# Reshaping a minibinder against a DUF4145 protein

A phenylalanine jutted from a helix of the target, a bacterial DUF4145 domain-containing protein. Beyond it ran a strip of hydrophobic and polar side chains, edged with charges, and along that strip lay our 73-residue minibinder.

Here is the target: MSIEQEGKEDKKNDDLDLFKKRIEDAIVTQIFMELSVVKDNTRSLVLVTHGFIELLVNVLVDHYLKNSKKVTSDERSYPHSIKILLLNELGIIEDNQYKVFDWFRKLRNKAAHQPIFHVTKNDLKNLSPKKFREPKNFYNFCFEFMGGFWNQHIPIFRTKFAPGLGGENDEADGI

And here is the starting binder: VIEELRSLVRQLEESKNVSSALEIFDKINSIVFDVAKSGSFSPEEATEIFSLFQRAIRAFYDAYKDPDAELSQ

The two are predicted to dock like this:
């Protein structure tokens, strides 16, 4: 009897863990699907990509800094530009990632304020590899950059985004 | 792609066991992610893909939520 009950609880816990993992994967897929809907609009690509960068930067600040709530709650003293600098100085993001994040920030400011806005070849001239210097490849750049950044810190990001649709149901698998 | 998604979402909605639901959902998620990566769809196709994926998520939740809601009461 007790061995049989332990087997059921182990299977229930394994099934719950598999459920949580799938919900985590679905959240990532939803985010990238949101990006894909705007693939032909470079203003929207900039705005969505930068918004996601800001979200993930705040997650990293919250994870790595001891007084993180002070840093994340005071946007006037700790704007995004300071948060990405802090992460770079701590070695959490590399110099090239810092440069791309700062470039996205500046590009987003243009996108938000210019009534006629497109991402141009000149905007992209310093990106690597060279294929991303063409505006036709800008969606692929956004997708690959965000995917790489997500995967680099996946243990941290998974724990922060997992509970959205299924996190309240620790007892969901009543088998 | 859309025809395959429609079929898989129906199979997930009809699924009554966890193992089937997990495998079907994994395939749905992989297809939707690959479609997002390619970006090869029309706005009309995107609308249907979003709808199908939301149905899949709902059906996946329902496969786990049913015992939880009744057992906790």
């Amino acid at each position: 009897m007790s061995i049989e009950q332990e087997g059921k609880e182990d299977k229930k816990n394994d099934d719950l863990d598999l459920f949580k993992k799938r919900i985590e994967d679905a959240i990532v897929t939803q985010i990238f699907m949101e990006l894909s809907v705007v693939k032909d609009n470079t203003r929207s690509l900039v705005l969505v990509t930068h918004g996601f960068i800001e979200l993930l930067v705040n997650v990293l600040v919250d994870h790595y800094l001891k007084n993180s709530k002070k840093v994340t709650s005071d946007e006037r003293s700790y704007p995004h530009s300071i948060k990405i600098l802090l992460l770079n100085e701590l070695g959490i993001i590399e110099d090239n990632q810092y440069k791309v994040f700062d470039w996205f920030r500046k590009l987003r400011n243009k996108a938000a304020h210019q009534p006629i806005f497109h991402v141009t070849k000149n905007d992209l001239k310093n990106l690597s590899p060279k294929k991303f210097r063409e505006p036709k490849n800008f969606y692929n750049f956004c997708f690959e950059f965000m995917g790489g950044f997500w995967n680099q810190h996946i243990p941290i990001f998974r724990t922060k985004f997992a509970p959205g649709l299924g996190g309240e149901n620790d007892e969901a698998d009543g088998i | 792609v859309i025809e395959e998604l429609r079929s898989l979402v129906r199979q997930l909605e009809e699924s009554k066991n966890v193992s089937s639901a997990l495998e079907i959902f994994d395939k749905i998620n992989s297809i939707v992610f690959d479609v997002a990566k390619s970006g090869s769809f029309s706005p009309e196709e995107a609308t249907e893909i979003f709808s199908l994926f939301q149905r899949a998520i709902r059906a996946f939740y329902d496969a786990y939520k049913d015992p939880d809601a009744e057992l906790s009461q």

All the structures and binding outcomes here were computed, and none was measured.

That phenylalanine was the target's Phe19. The binder met it with helix 3, which also reached the target's Ile23, Ala26 and Met33, while binder helix 2 ran alongside, from target Arg22 to Phe143. Each mutant was made from the best design so far, which I'll call the template.

## Leu71Tyr

We began with Leu71Tyr, which was predicted to leave binding about the same. The leucine, at the end of binder helix 3, had no lasting partner, and the tyrosine only grazed the target's Asp15. The starting design remained the template.

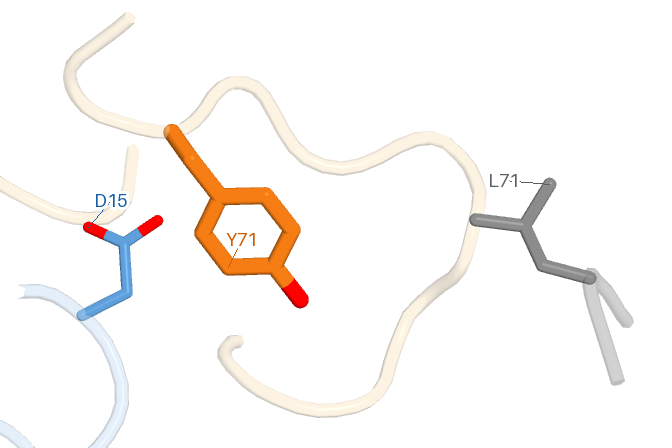
Leu71Tyr beside target Asp15, with the old side chain in gray, the new one in orange and the target in blue. In every panel, a dashed line is a polar contact in that particular model; the text counts only contacts that most of the models share.

## Gln54His and Pro67His

Together, Gln54His and Pro67His were predicted to improve binding. Both sat in binder helix 3. Position 54 gave up a faint touch on the target's Gln30. At 67, proline had made no steady contact, whereas histidine lay against the target's Asp15 and hydrogen-bonded to it. That bond is a plausible explanation, though neither swap was tried alone. This mutant became the template.

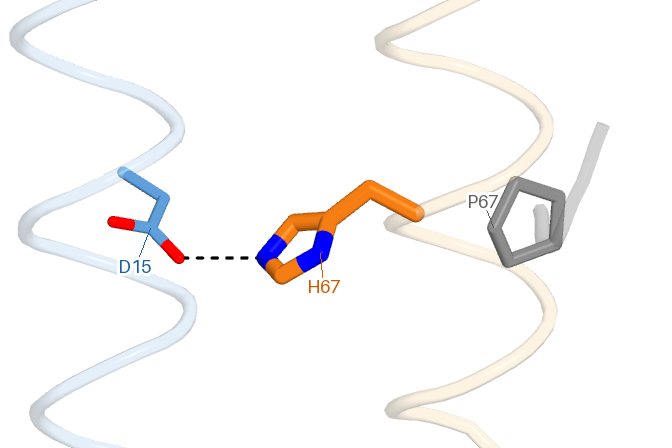
Pro67His and target Asp15, with the old binder overlaid on the new pose.

## Phe50Arg

Phe50Arg, in binder helix 3, was predicted to stabilize the complex. The phenylalanine had rested against the target's Met33, Glu34 and Val37. Arginine still covered both hydrophobic residues and formed a salt bridge with the glutamate, so its greasy stem and charged tip seemed to suit this mixed patch. The binder's Phe41 also gained a backbone hydrogen bond to target Lys39. We carried Arg50 forward.

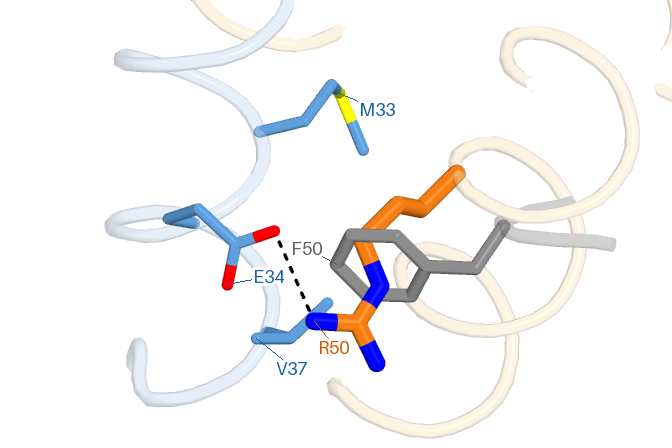
Phe50Arg among target Met33, Glu34 and Val37.

## Phe41Tyr and Leu71Tyr

Predicted binding hardly moved with Phe41Tyr and Leu71Tyr. In the binder's loop, Phe41 had touched the target's Ser36, Lys39 and Tyr139; tyrosine merely brushed Lys39 and lost the backbone bond. Tyr71, meanwhile, settled against target Lys12. Gains and losses may have cancelled, or neither mattered much. The template stood.

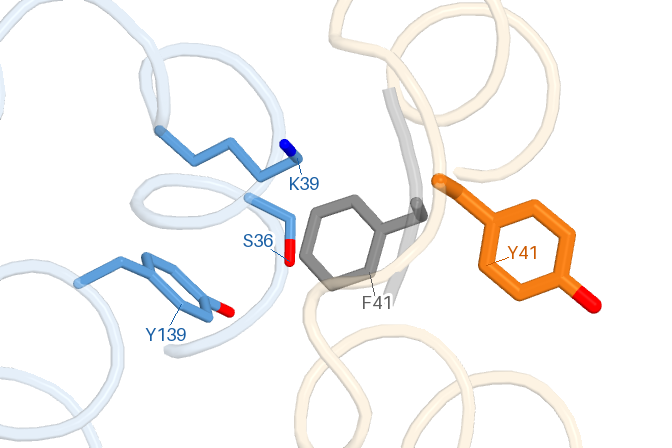
Phe41Tyr with target Ser36, Lys39 and Tyr139.

## Arg50Leu

Arg50Leu was predicted to impair binding. Leucine reached the target's Glu34 but could not pair with its charge, and it no longer touched Met33 or Val37. The binder's loop also let go of target Ser36 and Lys39. With both phenylalanine and leucine faring worse than arginine, I infer that hydrophobic contact alone served this spot less well. Arg50 stayed.

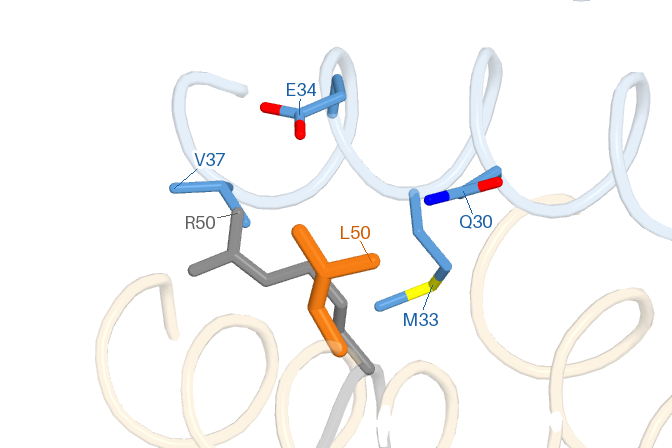
Arg50Leu facing target Gln30, Met33, Glu34 and Val37.

## Phe60Asp and Tyr64Met

The mutant carrying Phe60Asp and Tyr64Met was predicted to destabilize the complex severely. These helix 3 rings had covered the target's Asp15, Leu16, Phe19, Arg22 and Ile23. Methionine retained only Phe19. Aspartate left Phe19 and Ile23 and formed a salt bridge with Arg22, while the binder's Asp26 lost its own bridge to that arginine. Hydrophobic cover was apparently surrendered for no net gain in charge pairing, though we can't divide the blame. Neither swap was kept.

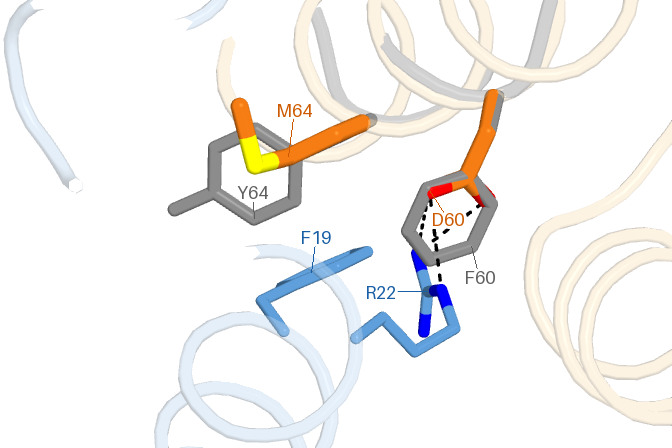
Phe60Asp and Tyr64Met near target Phe19 and Arg22, with the old binder superimposed on the new pose.

## Lys37Asp and Ala46Glu

Lys37Asp with Ala46Glu was predicted to impair binding greatly. In binder helix 2, lysine had lain against the target's Phe143; the shorter aspartate only skimmed Tyr139. In helix 3, alanine had fitted against target Ser36 and Val37; glutamate held only Val37. The loop between them lost its backbone bonds to target Lys39. Lost packing, added bulk or added negative charge could each have contributed. The template was unchanged.

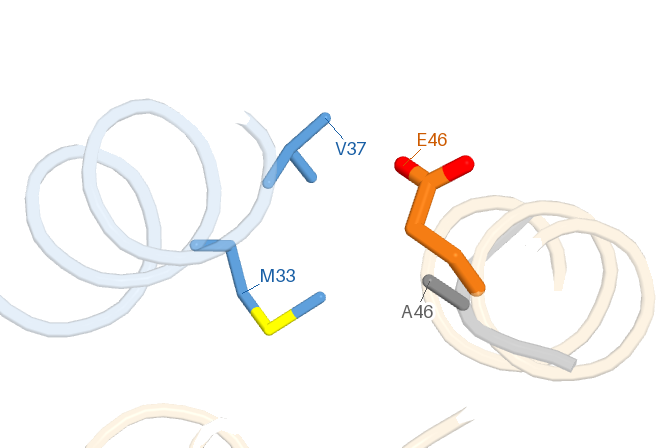
Ala46Glu with target Met33 and Val37, the old binder overlaid on the new pose.

## Asp68Tyr

Asp68Tyr made little difference to the predicted stability of the complex. Late in binder helix 3, it exchanged a salt bridge with the target's Lys12 for packing against the same lysine. Perhaps the two were worth about as much. We kept the aspartate.

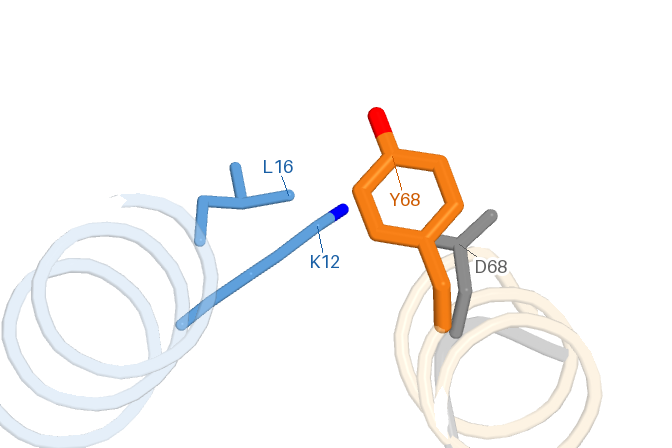
Asp68Tyr near target Lys12 and Leu16, with the old binder placed on the new pose.

## Phe53Asp

On its own, Phe53Asp was predicted to destabilize the complex. This helix 3 ring had sat mid-interface, over the target's Ala26, Thr29 and Gln30. Aspartate scarcely reached Ala26 and Gln30. A small alanine leaves room on a helix surface for a large partner, and a short, charged side chain probably filled that room poorly. The template retained Phe53.

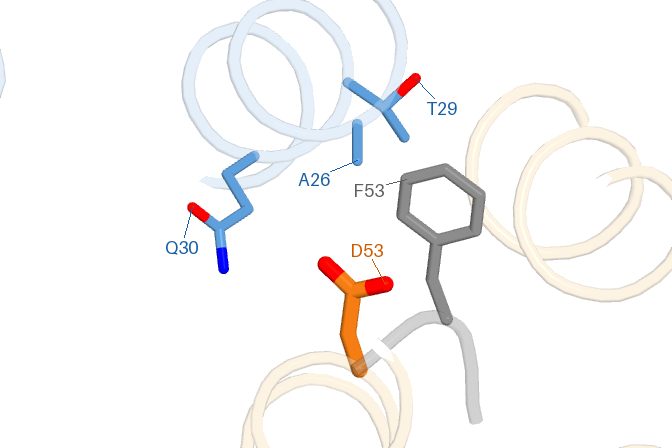
Phe53Asp opposite target Ala26, Thr29 and Gln30.

## Ala21Gln and Asn29His

Ala21Gln and Asn29His, both in binder helix 2, were predicted to improve binding. Alanine had no steady partner, but glutamine reached the target's Phe19. Histidine preserved asparagine's hydrogen bond to target Thr29 while laying its ring against Asp25, Ala26 and Thr29. The binder's Val18 and Leu22 also closed on Phe19. Broader packing likely helped, though the credit belongs to the pair. Both entered the template.

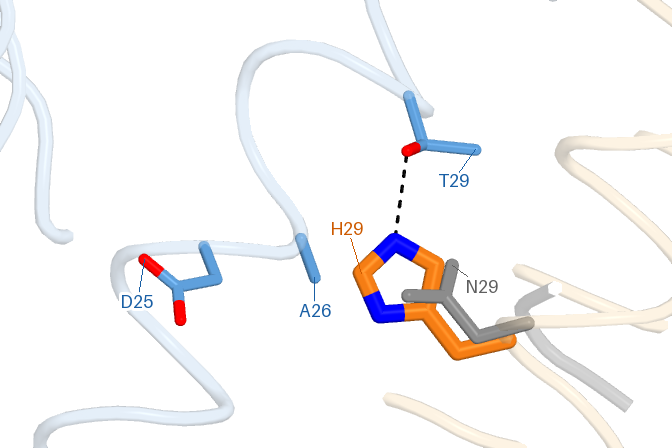
Asn29His alongside target Asp25, Ala26 and Thr29.

## Tyr64Phe and His67Val

With Tyr64Phe and His67Val, binding was predicted to hold steady. Phenylalanine met the same target residues as tyrosine, Leu16, Phe19 and Ile23, suggesting that the hydroxyl was dispensable. Notice that the binder's His67 by now leaned on target Phe19, without its earlier bond to Asp15; valine touched Leu16 instead. Neither swap was adopted.

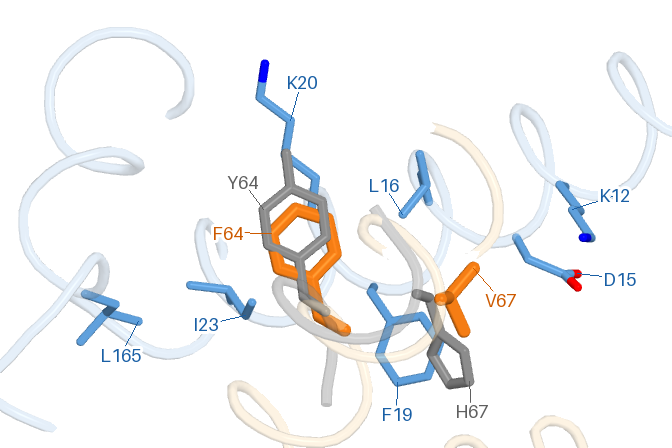
Tyr64Phe and His67Val amid target residues including Asp15, Leu16, Phe19 and Ile23.

## Phe41Tyr and Tyr64Phe

Combining Phe41Tyr with Tyr64Phe was predicted to leave the complex about as stable as before. Tyrosine again shed most of position 41's contacts, including the backbone bond to target Lys39, so that bond was probably not essential. Phe64 stayed on the target's Leu16 and Phe19 and traded Ile23 for Lys20. We continued with the same template.

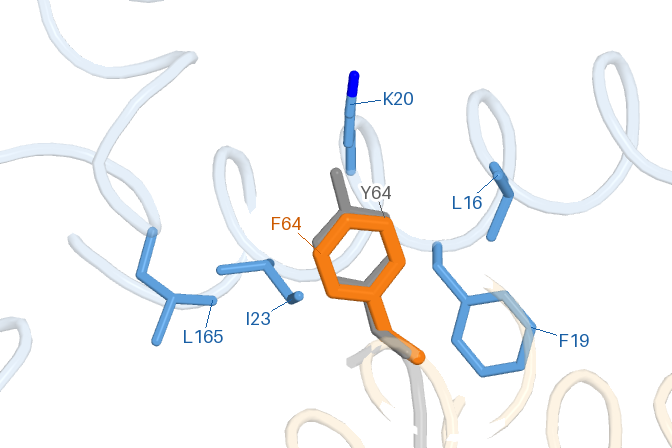
Tyr64Phe with target Leu16, Phe19, Lys20, Ile23 and Leu165.

## Val32Thr and Ala63Leu

No real change in binding was predicted for Val32Thr with Ala63Leu. Threonine is shaped much like valine, and it maintained helix 2's contacts with the target's Thr29 and Met33. In helix 3, leucine turned a glancing contact with target Phe19 into a fuller one, with no evident benefit to the pair. Both were left behind.

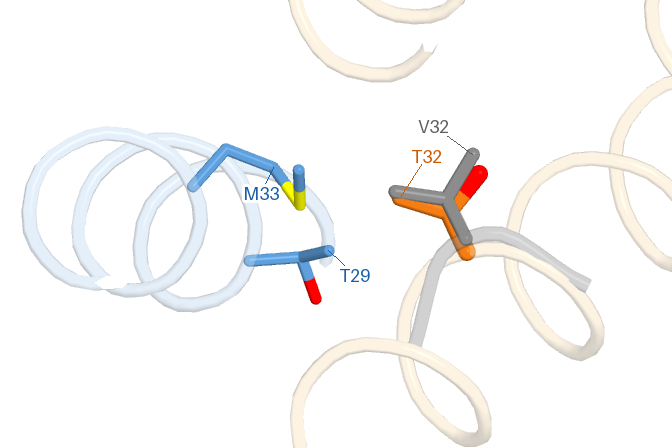
Val32Thr next to target Thr29 and Met33.

## Arg50Trp and Leu71Phe

Arg50Trp plus Leu71Phe was predicted to destabilize the complex sharply. Tryptophan lay against the target's Gln30 and Met33, giving up Val37 and the salt bridge to Glu34. Phe71 touched target Lys12, just as leucine had. I suspect position 50, given the other hydrophobic residues tried there, but this mutant didn't isolate it. The template stayed as it was.

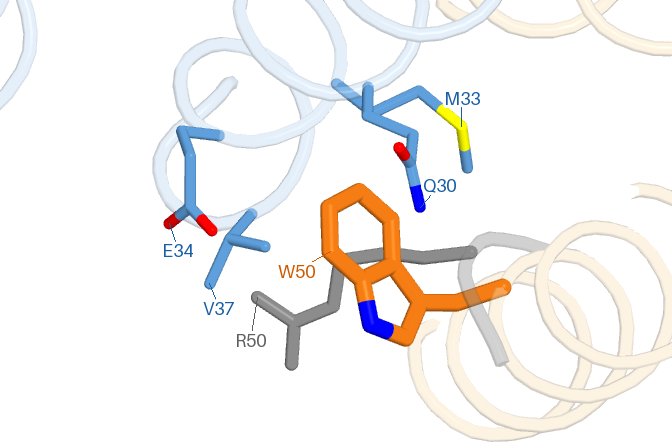
Arg50Trp among target Gln30, Met33, Glu34 and Val37.

## Leu22Val and Tyr61Phe

The Leu22Val and Tyr61Phe mutant was predicted to bind much like the template. In binder helix 2, the shorter valine held the target's Leu18 and Arg22 but lost Phe19. In helix 3, phenylalanine kept target Ile23 and added Gly166. These conservative swaps seemed tolerated, but weren't carried forward.

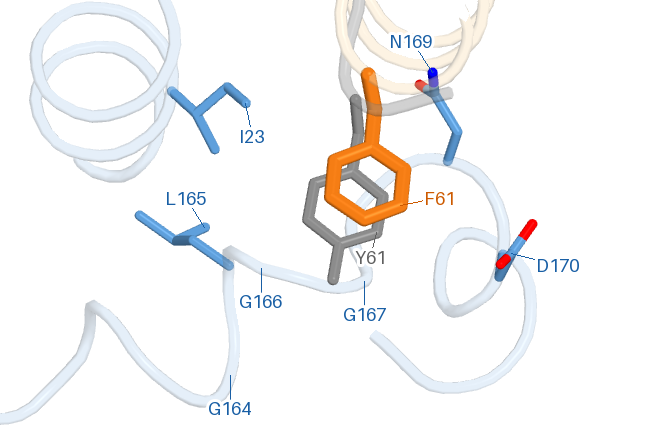
Tyr61Phe near target residues including Ile23, Leu165 and Gly166.

## Phe60Ala and Tyr61Lys

Phe60Ala with Tyr61Lys was predicted to leave binding essentially unchanged. Alanine still touched the target's Phe19 and Ile23, though it lost Arg22. Lysine kept target Ile23, reached Leu165 and formed a salt bridge with Asp173, which may have compensated. So the ring at 60 could go in this setting, and the earlier loss with Phe60Asp may have owed more to the charge or to the accompanying Tyr64Met. The template was retained.

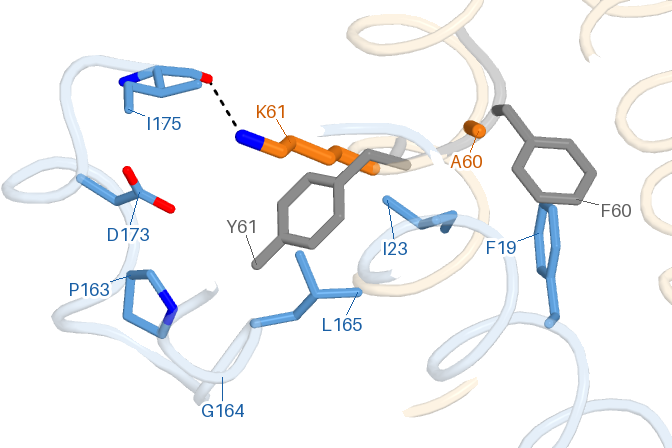
Phe60Ala and Tyr61Lys with target residues including Phe19, Ile23, Leu165 and Asp173, the old binder overlaid on the new pose.

## Ala21Gln, Asn29His, Phe50Arg, Gln54His and Pro67His together

The best design carried these five swaps. They were predicted to improve binding greatly over the start, and the interface was modelled with confidence.

Here is its sequence: VIEELRSLVRQLEESKNVSSQLEIFDKIHSIVFDVAKSGSFSPEEATEIRSLFHRAIRAFYDAYKDHDAELSQ

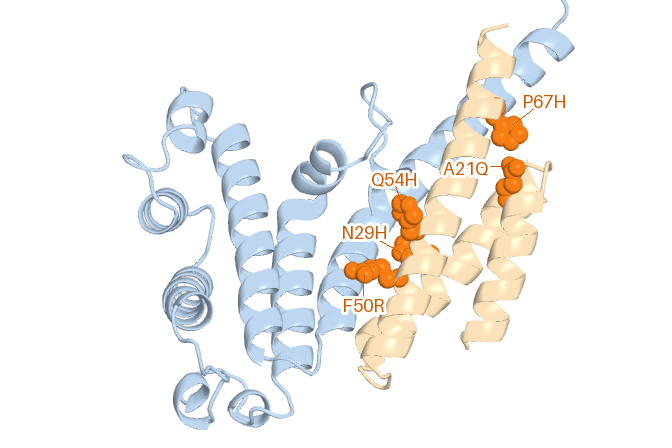
The whole final complex, with the target pale blue, the binder pale orange and the side chains that differ from the start as orange spheres.

So what did this target want? On binder helix 3, the predictions favored arginine at 50, spanning the target's Met33 and Val37 while pairing with Glu34, and a large hydrophobic residue at 53, over target Ala26. They favored nonpolar cover for target Phe19 and Ile23 from positions 60 and 64, with either tyrosine or phenylalanine at 64. Histidine at 67 arrived in a favorable pair but later appeared replaceable.

On helix 2, they favored glutamine at 21 together with histidine at 29, the first reaching target Phe19 and the second combining packing with a hydrogen bond to Thr29. Binder positions 22, 32, 41, 61, 63 and 68 tolerated the swaps tried, as 71 did tyrosine.

The predictions argued against replacing the binder's Arg50 with a hydrophobic residue, and against aspartate at 53. On the less direct evidence of paired swaps, they also favored keeping lysine at 37 and a small residue at 46, and keeping acidic side chains away from 37, 46 and 60.